# Mutating a minibinder against a Rothia MazG domain

The starting design is a helical minibinder of 91 residues. It rests its N-terminal loop and its first and fourth helices against a largely acidic face of the target, the NTP pyrophosphohydrolase MazG putative catalytic core domain-containing protein from Rothia.

Target sequence: MLKNDDYVYDMRDDDYYPPHLVQKVADELRKFDELLEAGERDPQKIQARADEVTKNINTLADEFDEEDSEIETVARESIAETFYLILKEYGLEEDFDIEELIAERDW

Starting design: HIHEGLDNPFVKDMVGYIMKKFVKYAKKNKVKGADYYESAFKKAKSTEDKILVVIALLDAIIADNRKNSGDKKIEGRLKRTIKMLERKLAQ

The binder's loop lies along target residues D6, Y9, D13, Y84 and L85. From helix 1, binder F10 settles against target A80, E81 and Y84, while later turns reach target E77, R76 and T73. Helix 4 presents lysines and arginines to the target's D10, E70, E72 and E81. All structures here, and all gains, losses and ties, are computed rather than measured.

1. What does N8D+R87K do to the starting design? Binder N8, in the loop, lies against target Y84 and hydrogen-bonds to it, while binder R87, in helix 4, forms a salt bridge with target D10. Prediction: The pair is advantageous, and both mutations are carried forward. Binder D8 keeps the Y84 contacts and adds a salt bridge to target K88, and binder K87 pairs with target D13. Better charge pairing is a likely reason, though neither mutation can be credited alone.

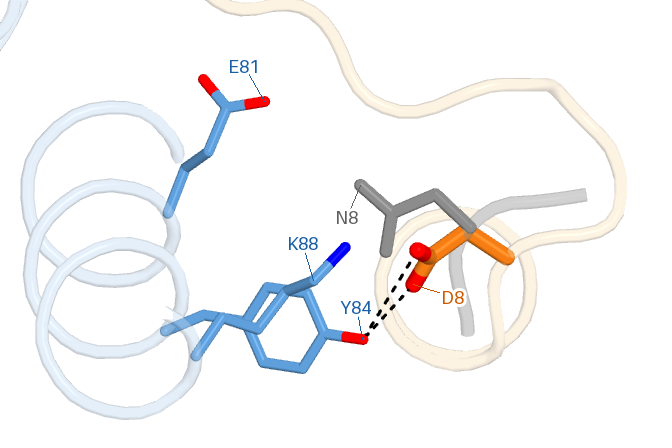
N8D beside target E81, Y84 and K88, with the old side chain in gray, the new one in orange and target residues in blue. These views use one predicted model apiece and draw its polar contacts as dashes; the text goes by what most predictions agree on, which may be fewer bonds.

2. How does R80K compare with this new best design so far? In helix 4, binder R80 leans on target Y16 and forms a salt bridge with target E72, both loop residues. Prediction: The mutation is severely damaging, and the binder can no longer be placed reliably on the target. Lysine keeps the positive charge, so the site probably depends on something more, such as arginine's reach or its flat guanidinium group.

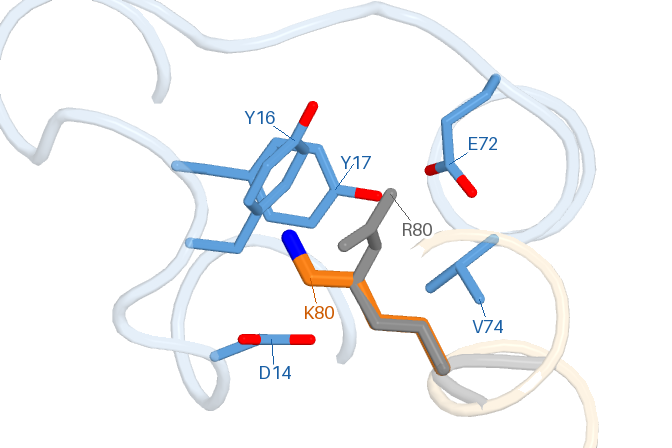
R80K laid onto the earlier design's pose, with target D14, Y16, Y17, E72 and V74.

3. What happens with D8Y, which puts an aromatic ring in place of the binder aspartate that contacts target Y84 and K88? Prediction: This mutant is damaging. Binder Y8 still lies against target Y84, but the hydrogen bond and the salt bridge to target K88 disappear. Ring contact seems a poor exchange for those polar interactions, and D8 stays.

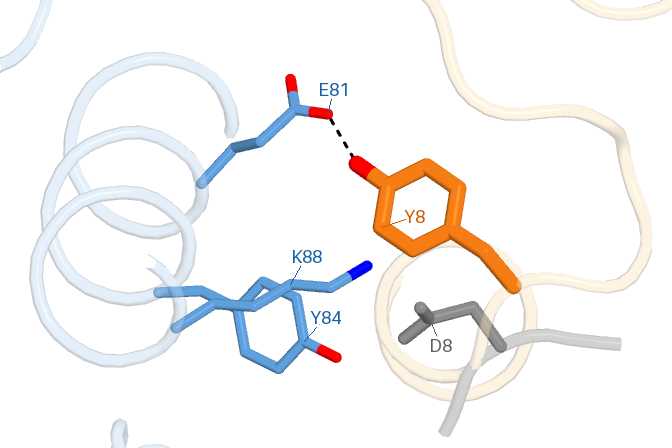
D8Y with target E81, Y84 and K88.

4. What is the effect of H1Y+R80V? In the best design so far, binder H1 touches and hydrogen-bonds to target Y9, and binder R80 engages target Y16 and E72. Prediction: The combination is strongly damaging, leaving no trustworthy arrangement from which to read contacts. A short, neutral valine cannot form arginine's salt bridge, which may explain the loss, but H1Y could contribute too.

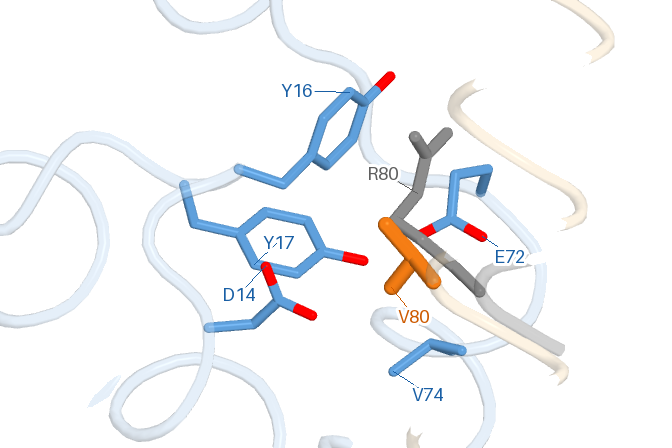
R80V with target D14, Y16, Y17, E72 and V74.

5. How does the binder's loop respond to I2T+H3L? Its I2 rests on target D6 and L85, and its H3 on target Y9. Prediction: These mutations are tolerated, with no real change, and are not kept. Binder T2 only grazes target L85, while binder L3 settles against target E81, Y84 and L85. Binder E4 loses its contacts with target Y84 and L85. The leucine's new packing may offset what its neighbors give up.

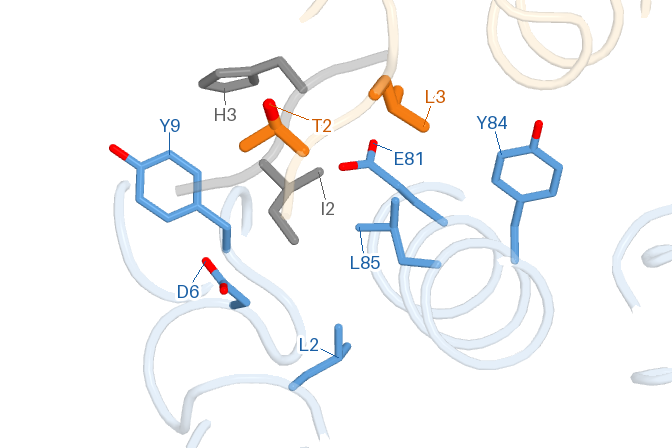
I2T+H3L with target L2, D6, Y9, E81, Y84 and L85.

6. What follows from M14N+T81M, which removes a methionine from helix 1 and adds one to helix 4? Binder M14 lies against target E77, and binder T81 just brushes target T73 and V74. Prediction: The result is heavily damaging. Yet binder N14 hydrogen-bonds to target R76 and E77, and binder M81 fits against T73 and V74, while binder I18 shifts from target T73 to E77. These contacts do not explain the loss, and the two mutations cannot be judged separately.

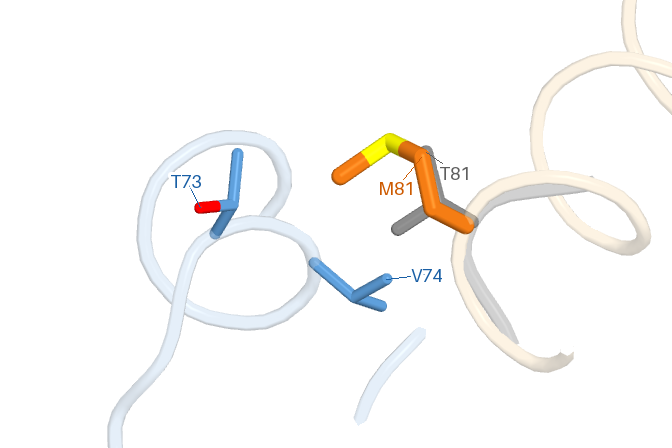
T81M with target T73 and V74.

7. What does F10P do in helix 1, where the binder's phenylalanine ring covers target A80, E81 and Y84? Prediction: It is severely damaging, and the binder's position becomes uncertain. Proline removes the broad aromatic surface and also restricts the backbone, so lost packing, an altered helix or both could be responsible.

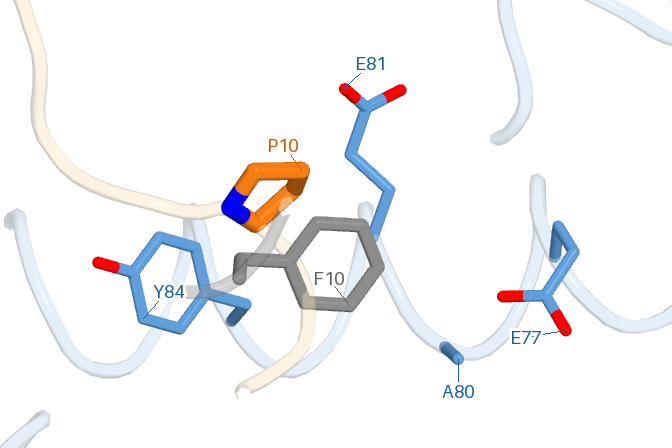
F10P laid onto the earlier design's pose, with target E77, A80, E81 and Y84.

8. How does K88N fare? Near the end of helix 4, the binder's own K88 forms a salt bridge with target E81. Prediction: Asparagine here is damaging. It makes no lasting contact with the target, probably because it is short and uncharged. The binder's loop also rearranges: its H1 gains hydrogen bonds to target D10 and E81, while some packing against target Y9 and Y84 is lost.

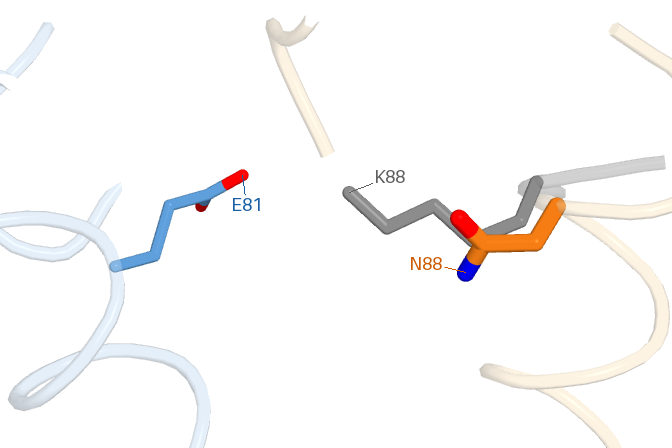
Binder K88N with target E81.

9. What about K21H, at a helix 1 position where the binder's lysine hydrogen-bonds to target T73? Prediction: The mutation is tolerated, leaving the mutant about level with the best design so far, which keeps K21. Histidine makes only glancing contact with T73, suggesting that the hydrogen bond adds little. Such bonds often do when water can satisfy the same groups.

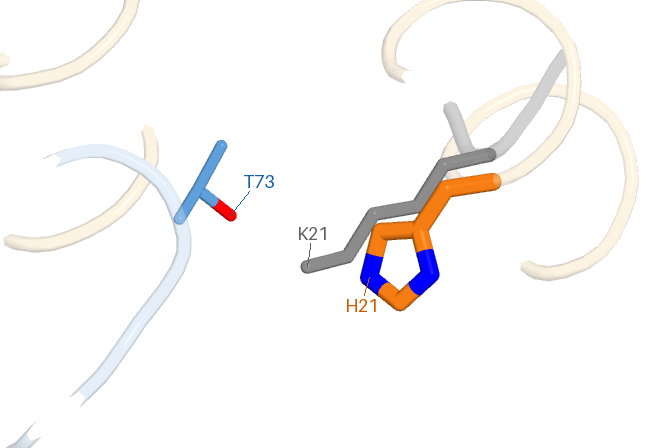
K21H with target T73.

10. What does Y17R bring to helix 1, where the binder's tyrosine rests against target R76? Prediction: This mutation is advantageous and joins N8D+R87K in the best design so far. Binder R17 forms salt bridges with target E77 and E99 and also lies along E99. It sits close to the positive charge of target R76, but attraction to the glutamates appears to outweigh that repulsion. A charge is best judged against everything its side chain can reach.

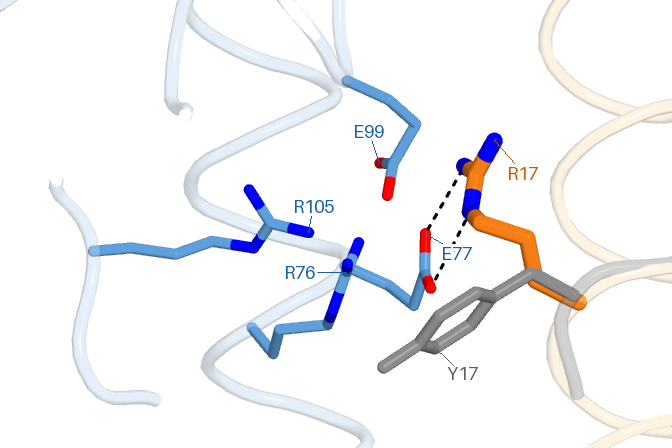
Binder Y17R with target R76, E77, E99 and R105.

11. How does the updated design respond to R80P? Binder R80 still lies on target Y16 and pairs with target E72. Prediction: Proline is strongly damaging. It touches target D14, Y16 and V74, but the salt bridge is gone. Proline also lacks the backbone NH that helical hydrogen bonding needs, so strain in helix 4 may add to the cost.

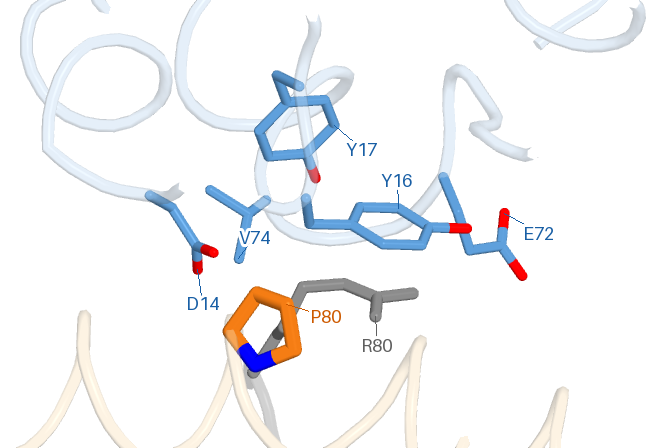
R80P with target D14, Y16, Y17, E72 and V74.

12. What happens when R80Q puts a neutral, polar side chain where the binder's arginine meets target Y16 and E72? Prediction: The mutant is damaging, though less so than the proline one. Binder Q80 stays against Y16 and hydrogen-bonds to target D14, but has no salt bridge to E72, and binder R77 loses its packing against E72 as well. Glutamine seems to replace only part of what arginine does.

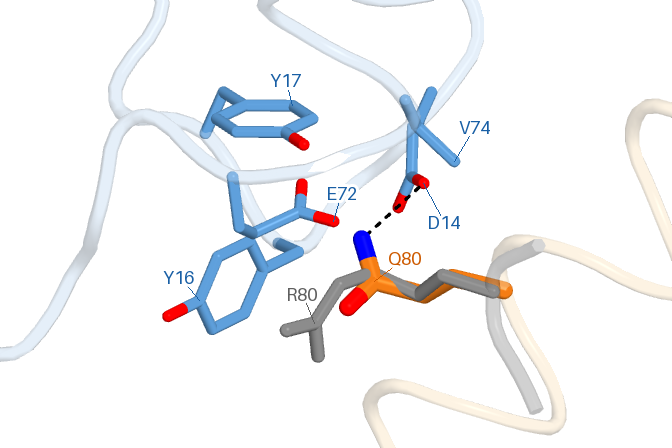
R80Q with target D14, Y16, Y17, E72 and V74.

13. What comes of K73I+R80K in helix 4? In the best design so far, binder K73 only skims target E70, while binder R80 contacts target Y16 and E72. Prediction: Together they are severely damaging. Binder I73 finds no consistent partner. Binder K80 lies against Y16 and E72, but its salt bridge goes to target D14. This fits the result for R80K alone and suggests that pairing with D14 cannot replace arginine's pairing with E72, although K73I may share the blame.

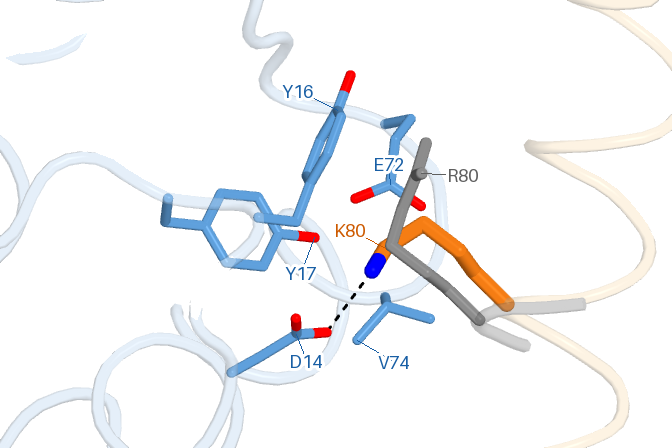
R80K with target D14, Y16, Y17, E72 and V74.

14. What does K73S do by itself, shortening the binder lysine that lightly touches target E70? Prediction: Serine is tolerated, making no clear difference, and is not carried forward. Its contact with E70 is also marginal. The charge at binder position 73 therefore looks dispensable, perhaps because binder R77 already pairs with that glutamate.

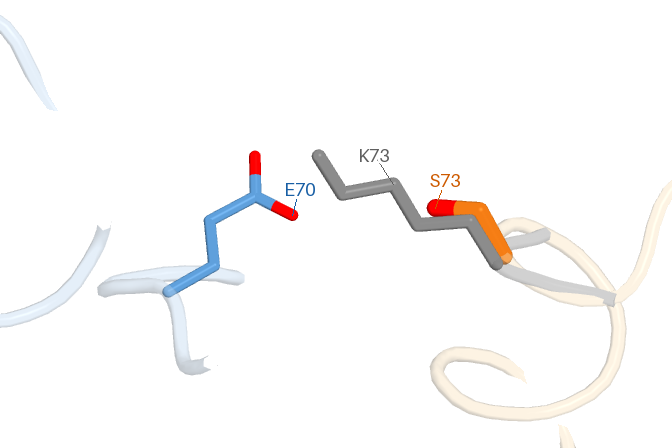
K73S with target E70.

15. How does F10W+M84K turn out? Binder F10 sits on target A80, E81 and Y84, while binder M84, in helix 4, now makes only faint contact with target D10 and V74. Prediction: The pair is damaging. Binder W10 keeps the same partners, and binder K84 rests on V74 and gains salt bridges to target D10 and E81, so the contacts offer no clear explanation. A bulkier ring or the cost of taking lysine out of water might matter, but neither is tested alone.

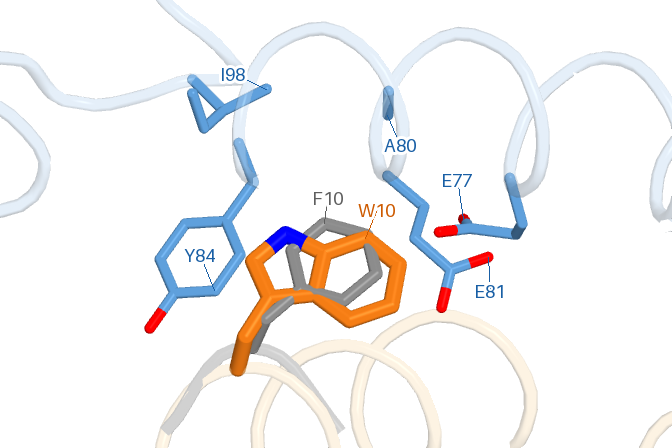
F10W with target E77, A80, E81, Y84 and I98.

16. What is the effect of M14K, which adds a positive charge where the binder's helix 1 methionine lies against target E77? Prediction: It is tolerated, with essentially no change, so M14 remains. The lysine keeps the E77 contact and forms a salt bridge with target E81, but binder K88 loses its own bridge to E81 and binder I18 leaves target T73. The new pairing probably just replaces an existing one.

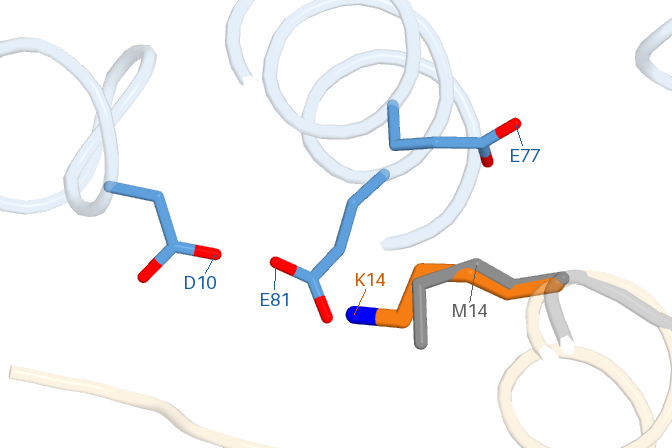
M14K with target D10, E77 and E81.

The best design overall carries N8D+Y17R+R87K. It is predicted to be far better than the starting design, and its interface is modelled with confidence.

Final design: HIHEGLDDPFVKDMVGRIMKKFVKYAKKNKVKGADYYESAFKKAKSTEDKILVVIALLDAIIADNRKNSGDKKIEGRLKRTIKMLEKKLAQ

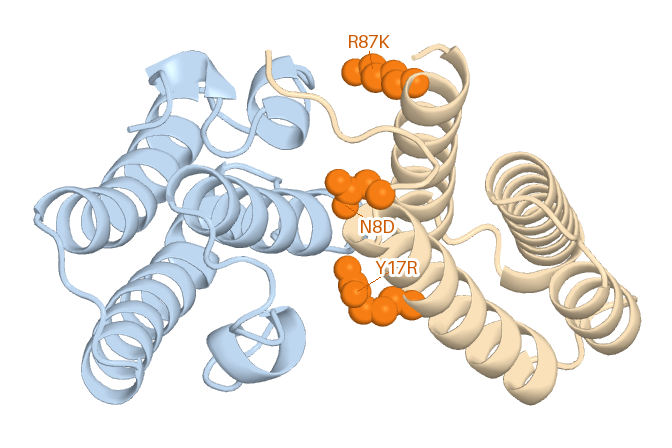
The whole final complex, with the target in pale blue, the binder in pale orange and the side chains of N8D+Y17R+R87K as orange spheres.

Against this target, the predictions most clearly favor arginine at binder position 80, lying on target Y16 and paired with target E72. They also favor phenylalanine at binder position 10 against target A80, E81 and Y84, arginine at position 17 reaching target E77 and E99, and lysine at position 88 for target E81. Aspartate at binder position 8 suits target Y84 and K88, and comes with lysine at position 87 facing target D13, although their benefit is seen only as a pair. Binder positions 21 and 73 look more permissive, as do 2 and 3 when changed together, and position 14 accepts the long side chain of either methionine or lysine.

The predictions argue against replacing binder R80, even with lysine, and against proline at position 10, tyrosine at 8 or asparagine at 88. They also disfavor M14N+T81M and F10W+M84K despite the contacts these add. The favored binder keeps its aromatic packing and places each charge within reach of an opposite one, without taking that partner from another binder residue.